Q: The target is a bacterial SCP orthologue domain-containing protein from Propionibacteriaceae.

Target sequence: MVVDLALEELATAERAAMTESVRALTQVLTERYPGRTIEVRIPPYAAVQVGALSAGPSHTRGTPPNVVEFAPETFWELATGRQSWQRAAASGTLTFSGVHAGETARMFPIVKIR

Starting antibody Fv: VH: EVQLVQSGAEVKKPGSSVKVSCKASGYTGEFSYISWVRQAPGQGLEWMGEIFTVFKRTYYAQKFQGRVTITADESTSTAYMELSSLRSEDTAVYYCARADGLLAGVLPYWGQGTLVTVSS VL: NFMLTQPHSVSESPGKTVTISCTRSSGDIGDGDVQWYQQRPGSAPTTVIYRGNQRSSGVPDRFSGSIDSSSNSASLTISGLKTEDEADYYCQSYDADDKDIVFGGGTKLTVL

Folding the sequences together gives this model.
């Protein structure tokens, strides 16, 4: 998926520190997938909330939190398409829990470098 | 403007190791990957591996796993490639190339190359 | 992982057009982006096309790149050939599953 806004944000990220780059990319995620269903964490740089793609509130009361945690370089590589979700999950640099957290796979890449 | 300047040519004996340096100047964003690519005489380009400079995370081509070590020194903006247990077939020009984090897998900036000759 | 196959050599006369192919053995040619590098004897490679069809700064309009999903291939087309275009040309793609940079075998272009 190619997004014109993402190209401009990626160019900004290239000129900024890793912290600013991760925060810019997570801001794009919150804009594309608004909601508070899944917590996306990239310690120590960012933590944001995004909406589940399947968005069915079947029984959200008291359910375990949906969390996806990335090593920072893994987040960058997933965001830019340098690594696949399957490889990242298998390598242990990406972990997730909760019934909706796996839906995050479909949010990547954030920037298709085209 | 990004420039990559590599160390000079080397002549090595079989069984020894070589360490080639690659100094980057100009744009040096923390999201750069430094790749190493070699080219034996009359042959094509062969990717050896890369380092993500911010976290010094390395990725090596399977063929070179165990013989190649790629490192970086951020204070001098220099990356290094060390190849051990040299054989005559390791005679090649060794290039560093900078892959910007925005351009996944694209190698827009190349060093001038370092000839390593392995002979008895 | 996959291989990229190029013709070993191509030749054509000045002023004519040549197309150099780059065929991917498995998976989709569009998944890994395709770059093209020009290498003159004794020199480092330089990027002429990146991401399938984008020209690098300073590269003349007569160089163009394209992707053909039906043949699972990329192409570099050089029109208005000049003797200075004589070089080796490499295609290259990226394998996000194996985190490998994959080069084609290279094509020697001769301008006669």
């Amino acid at each position: 998926m190619v997004v014109d806004l993402a190209l401009e944000e990626l160019a900004t990220a290239e000129r900024a520190a890793m912290t600013e780059s991760v925060r810019a990319l997570t801001q794009v995620l919150t804009e594309r997938y608004p909601g508070r269903t899944i917590e996306v964490r990239i310690p120590p740089y960012a933590a944001v909330q995004v909406g589940a793609l399947s968005a069915g509130p079947s029984h959200t009361r008291g359910t375990p939190p949906n969390v996806v945690e990335f090593a920072p370089e893994t987040f960058w590589e997933l965001a830019t398409g340098r690594q696949s979700w399957q490889r990242a999950a298998a390598s242990g640099t990406l972990t997730f829990s909760g019934v909706h957290a796996g839906e995050t796979a479909r949010m990547f890449p954030i920037v298709k470098i085209r | 403007e990004v420039q990559l300047v590599q160390s000079g040519a080397e002549v090595k004996k079989p069984g020894s190791s070589v360490k080639v340096s690659c100094k980057a100047s100009g744009y040096t964003g923390e999201f750069s990957y430094i790749s190493w690519v070699r080219q034996a005489p009359g042959q094509g380009l062969e990717w050896m591996g890369e380092i993500f400079t911010v976290f010094k995370r390395t990725y090596y081509a399977q063929k070179f796993q165990g013989r190649v070590t790629i490192t970086a020194d951020e204070s001098t903006s220099t990356a290094y490639m060390e190849l051990s247990s040299l054989r005559s077939e390791d005679t090649a020009v060794y290039y560093c190339a900078r892959a910007d984090g925005l351009l996944a897998g694209v190698l827009p900036y190349w060093g001038q190359g370092t000839l390593v000759t392995v002979s008895s | 992982n996959f291989m990229l196959t190029q013709p070993h050599s191509v030749s054509e006369s000045p002023g004519k057009t040549v197309t150099i192919s780059c065929t991917r053995s498995s998976g989709d040619i569009g998944d890994g982006d395709v770059q093209w590098y020009q290498q003159r004897p004794g020199s480092a490679p330089t990027t002429v096309i990146y991401r399938g069809n984008q020209r690098s700064s300073g590269v003349p309009d007569r160089f163009s790149g394209s992707i053909d999903s039906s043949s699972n291939s990329a192409s570099l087309t050089i029109s208005g050939l000049k003797t200075e275009d004589e070089a080796d040309y490499y295609c290259q793609s990226y394998d996000a599953d194996d985190k490998d940079i994959v080069f084609g075998g290279g094509t020697k272009l001769t301008v006669l």

A: All structures, and every gain, loss or retention of binding, are computed rather than measured.

Q: Numbering each chain sequentially, light-chain A96 rests against target Q83 and shares a backbone hydrogen bond with S84. What would you expect A to S at position 96 to do to binding?

A: Probably weaken it, so the starting design remains the reference. This variant cannot be placed reliably on the target, leaving the cause unclear.

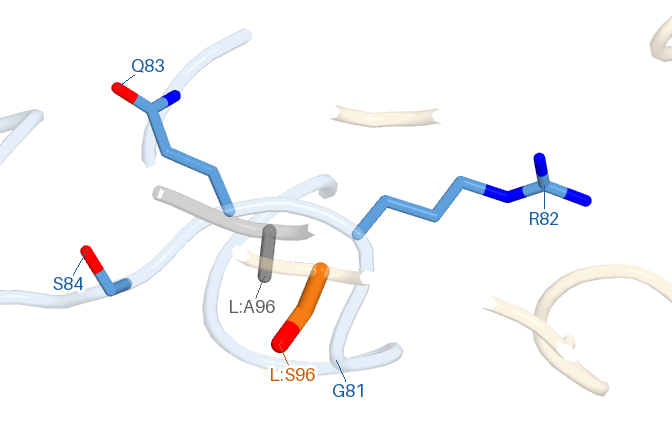
Light-chain A to S at position 96, with the old side chain gray, the new one orange, and target G81, R82, Q83 and S84 blue. Each close-up shows one of several predicted models, with close polar atoms joined by dashes; only those that persist from model to model count as bonds in the text.

Q: Light-chain D33 forms a salt bridge with target R114. Does D to E at position 33 favour or disfavour complex formation?

A: Neither, in the prediction, and the reference stands. The glutamate loses the bridge and only grazes target K112, suggesting that the bridge is dispensable.

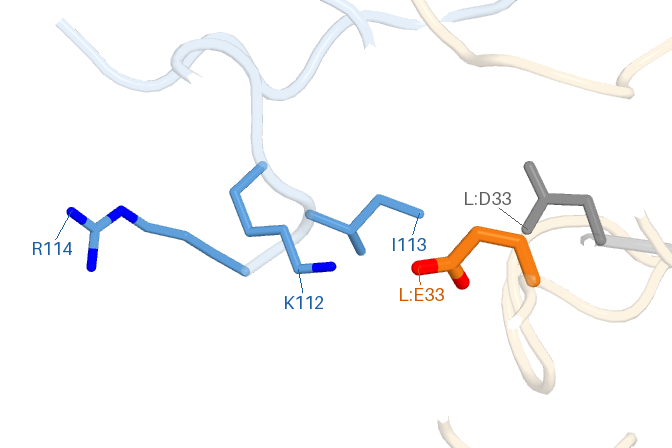
Light-chain D to E at position 33, beside target K112, I113 and R114.

Q: Heavy-chain R57 forms a salt bridge with target E73. What does R to T at position 57 do to affinity?

A: It raises predicted affinity, and this variant becomes the reference. Threonine sits against E73 and hydrogen-bonds to it. A short polar group may fit here at less cost than a long, flexible arginine.

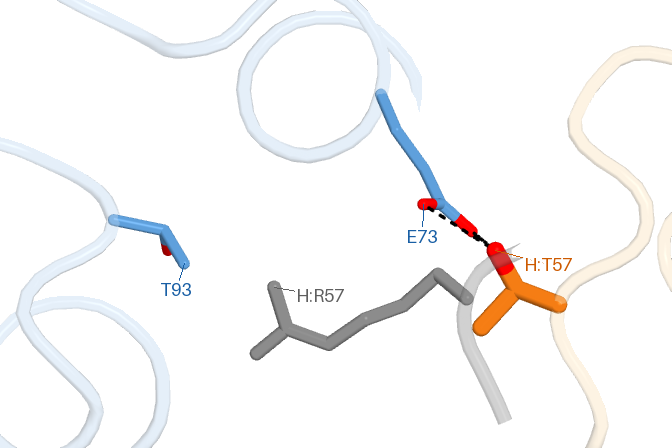
Heavy-chain R to T at position 57, with target E73 and T93.

Q: Light-chain K99 bridges to target E77, hydrogen-bonds to the R82 backbone and touches Q83 and R87. How does K to R at position 99 affect recognition?

A: Modelled recognition improves, and the edit is kept. Arginine retains the E77 bridge and R87 contact, though it nears the positive R82. Elsewhere, heavy-chain Y27 gains a hydrogen bond to the target's R15 backbone. Arginine's broad charged tip may engage E77 better.

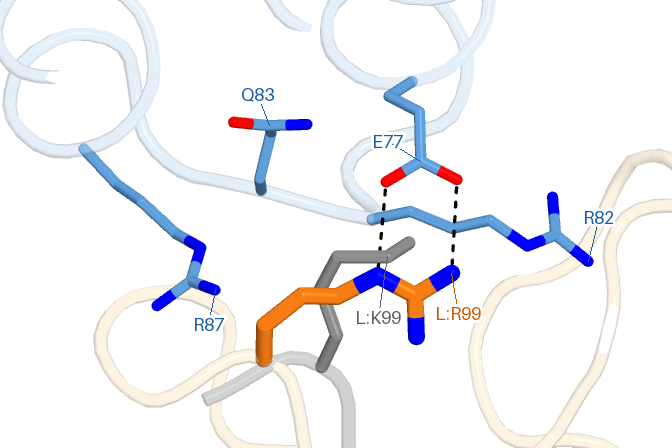
Light-chain K to R at position 99, among target E77, R82, Q83 and R87.

Q: Return to light-chain A96, against target Q83 and S84. Say what A to P at position 96 does to the interaction.

A: Nothing notable is predicted, so alanine stays. Proline keeps both the Q83 contact and the S84 backbone bond, which may explain why it is tolerated despite shifts elsewhere.

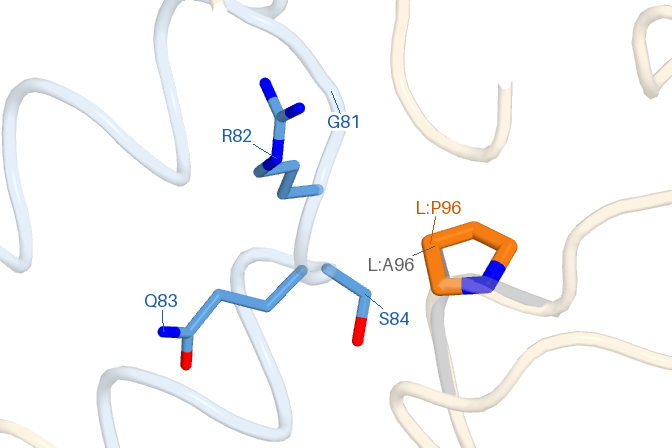
Light-chain A to P at position 96, beside target G81 through S84.

Q: Heavy-chain F31 touches target E14, M18, S21 and W76, while heavy-chain A104 touches target R82. Is binding preserved, improved or reduced by F to R at position 31 with A to P at position 104?

A: Improved, by prediction, and both edits join the reference. Arginine still lies against E14, M18 and W76, adding hydrogen bonds to target S21 and the A13 and E14 backbones. Proline stays against R82, which gains a salt bridge with heavy-chain E50. Added bonds and a stiffer loop could both help, but this variant cannot separate them.

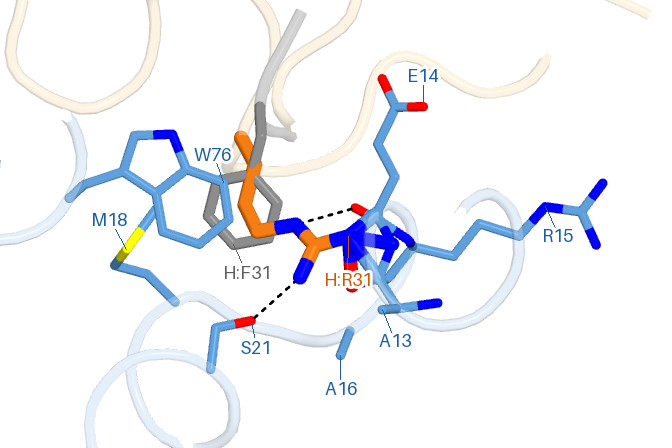
Heavy-chain F to R at position 31, with target A13, E14, M18, S21 and W76.

Q: Heavy-chain L102 nestles against target L10 and W76. What would you expect from L to F at position 102?

A: Probably no change in binding, so leucine stays. The ring also reaches target M1, L5, A13, E14 and I113, but that wider contact brings no predicted benefit.

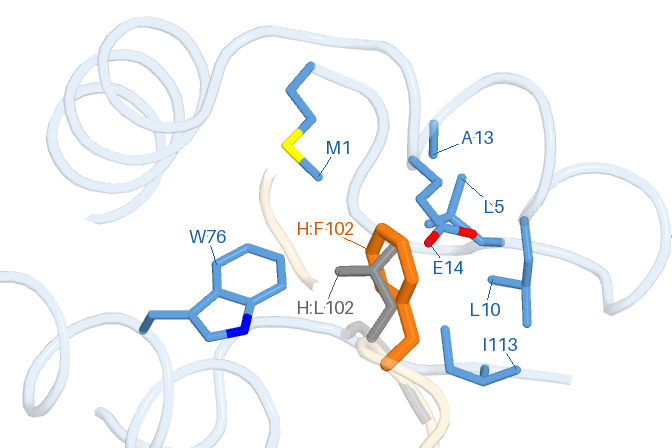
Heavy-chain L to F at position 102, among target M1, L5, L10, W76 and I113.

Q: Heavy-chain P104 leans on target R82. Is complex formation favoured or disfavoured by P to H at position 104?

A: Strongly disfavoured in the prediction, so proline stays. Histidine touches target G81 and R82 and hydrogen-bonds to the T80 backbone, but heavy-chain G101 loses its backbone bond to target W76. Replacing proline may disturb the loop's shape.

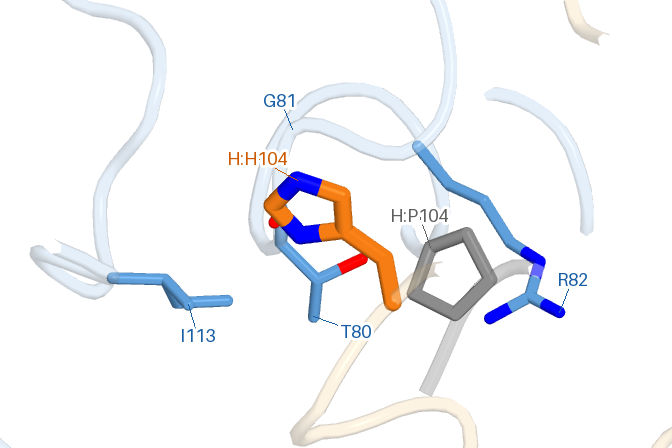
Heavy-chain P to H at position 104, near target T80, G81, R82 and I113.

Q: Heavy-chain T57 hydrogen-bonds to target E73, and heavy-chain L102 contacts target L10 and W76. What do T to R at position 57 and L to Y at position 102 together do to affinity?

A: They lower predicted affinity, and neither is kept. Arginine merely touches E73, tyrosine contacts only W76, and heavy-chain R31 loses its bond to target A13. The result fits the earlier preference for threonine, although tyrosine may contribute.

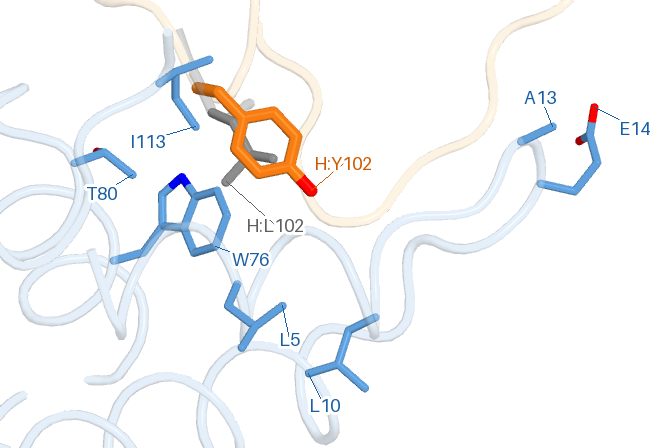
Heavy-chain L to Y at position 102, with target L10, A13, E14 and W76.

Q: Heavy-chain D100 lies near the similarly negative target E14, and its backbone bonds to R82. Help me understand how D to T at position 100 affects recognition.

A: Modelled recognition suffers, so aspartate stays. Threonine keeps the R82 bond and replaces the apparent repulsion with a hydrogen bond to E14. These contacts do not explain the loss.

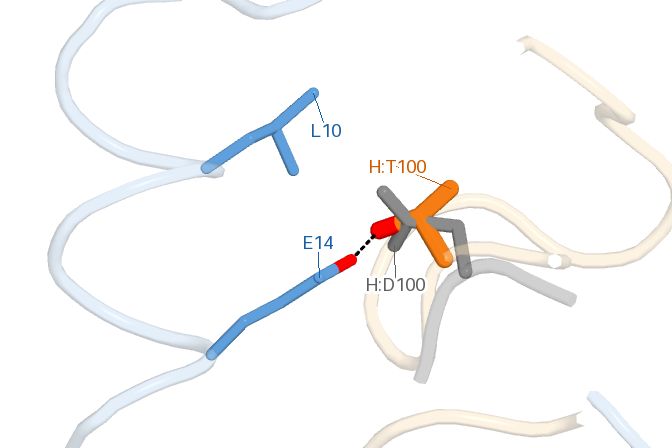
Heavy-chain D to T at position 100, beside target L10 and E14.

Q: Heavy-chain Y33 hydrogen-bonds to target E77 and lies against W76 and R82, the latter also touched by heavy-chain P104. Say what Y to G at position 33 with P to S at position 104 does to the interaction.

A: It greatly loosens the predicted interaction, and the reference stands. Glycine makes no lasting contact, while serine touches R82 and bonds to the target's T80 backbone. Heavy-chain R31 also loses its hold on target S21 and W76. The missing aromatic ring, a more flexible loop or both could be responsible.

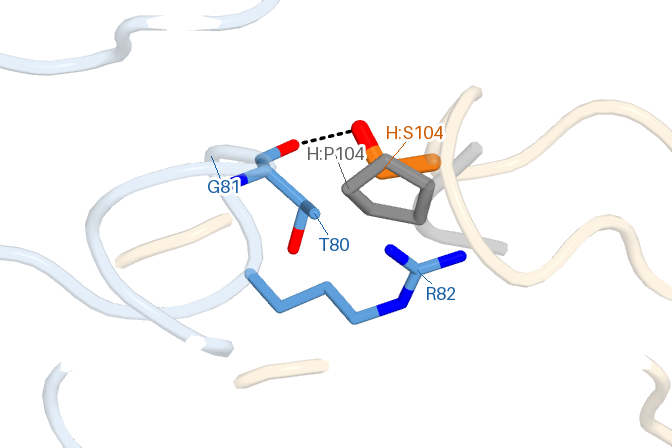
Heavy-chain P to S at position 104, near target T80, G81 and R82.

Q: Heavy-chain R31 hydrogen-bonds to target A13, E14 and S21, while heavy-chain L102 meets target L10 and W76. Is binding preserved, improved or reduced following R to F at position 31 and L to F at position 102?

A: Predicted binding is reduced, and both edits are dropped. Heavy-chain F31 touches target A17, M18, S21 and W76 without hydrogen bonds, and heavy-chain F102 touches only W76. Since the edit at position 102 is neutral alone, losing arginine's bonds is the likelier cause.

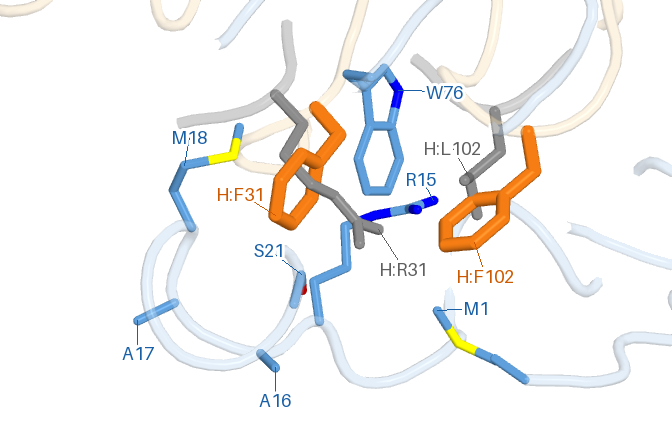
Heavy-chain R to F at position 31 and L to F at position 102, with target A17, M18, S21 and W76.

Q: Light-chain Y94 lies against target R82 and hydrogen-bonds to its backbone. What would you expect Y to W at position 94 to do to binding?

A: Probably nothing, so tyrosine stays. Tryptophan reproduces both contacts in the model, suggesting that either aromatic hydrogen-bond donor serves.

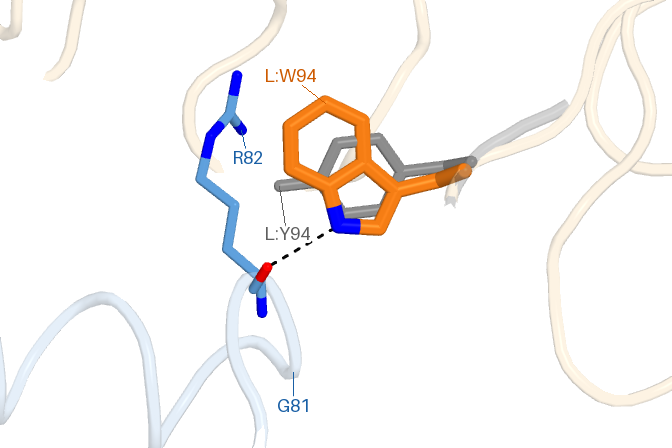
Light-chain Y to W at position 94, beside target G81 and R82.

Q: Heavy-chain T57 bonds to target E73, and the heavy-chain G101 backbone to target W76. Do T to H at position 57 and G to T at position 101 favour or disfavour complex formation?

A: Together they are predicted to disfavour it, and neither is kept. Histidine preserves the E73 contacts, while the new threonine touches W76 but bonds through its backbone to target R82 instead. Heavy-chain E30 loses contact with target A17 and M18. Glycine may allow a better loop shape, though neither edit is isolated.

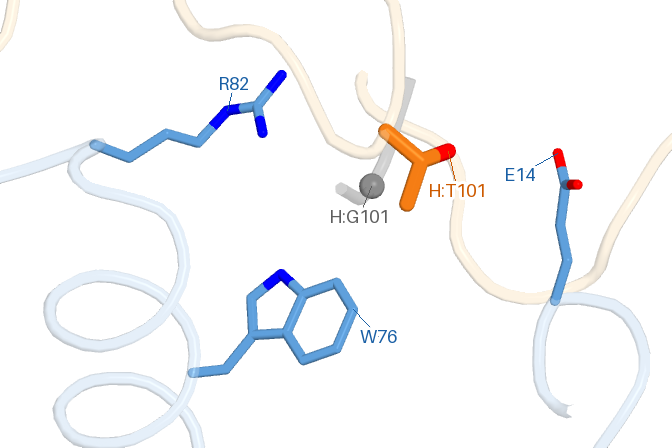
Heavy-chain G to T at position 101, with target E14, W76 and R82.

Q: Which design is best overall?

A: The one combining heavy-chain F to R at position 31, R to T at position 57 and A to P at position 104 with light-chain K to R at position 99. Its predicted binding is far better than the starting design's, and its interface is confidently modelled.

Final sequence: VH: EVQLVQSGAEVKKPGSSVKVSCKASGYTGERSYISWVRQAPGQGLEWMGEIFTVFKTTYYAQKFQGRVTITADESTSTAYMELSSLRSEDTAVYYCARADGLLPGVLPYWGQGTLVTVSS VL: NFMLTQPHSVSESPGKTVTISCTRSSGDIGDGDVQWYQQRPGSAPTTVIYRGNQRSSGVPDRFSGSIDSSSNSASLTISGLKTEDEADYYCQSYDADDRDIVFGGGTKLTVL

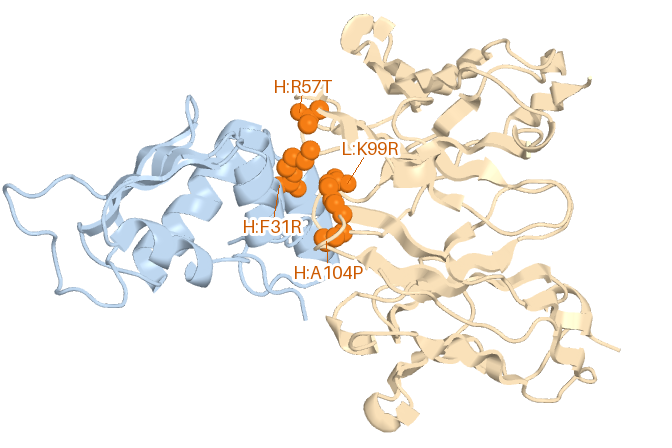
The final complex, with the target pale blue, the binder pale orange and side chains that differ from the start as orange spheres.

Q: What does this target want from a binder?

A: The predictions favour heavy-chain arginine at 31, bonding to target backbone and S21, a short polar threonine at 57 beside target E73, and proline at 104 against target R82, though proline's advantage over alanine is never isolated. At light-chain 99, they prefer arginine to lysine opposite target E77.

Aromatic residues line the modelled interface: heavy-chain Y33, F52 and F55 cover target M18, E73, W76 and R82, and light-chain 94 accepts tyrosine or tryptophan against R82. Leucine suffices at heavy-chain 102.

The predictions argue against serine at light-chain 96, threonine at heavy-chain 100 and especially histidine at heavy-chain 104, or giving up heavy-chain Y33 and P104 together. Extra contacts or tidier charge pairing alone do not ensure better predicted binding.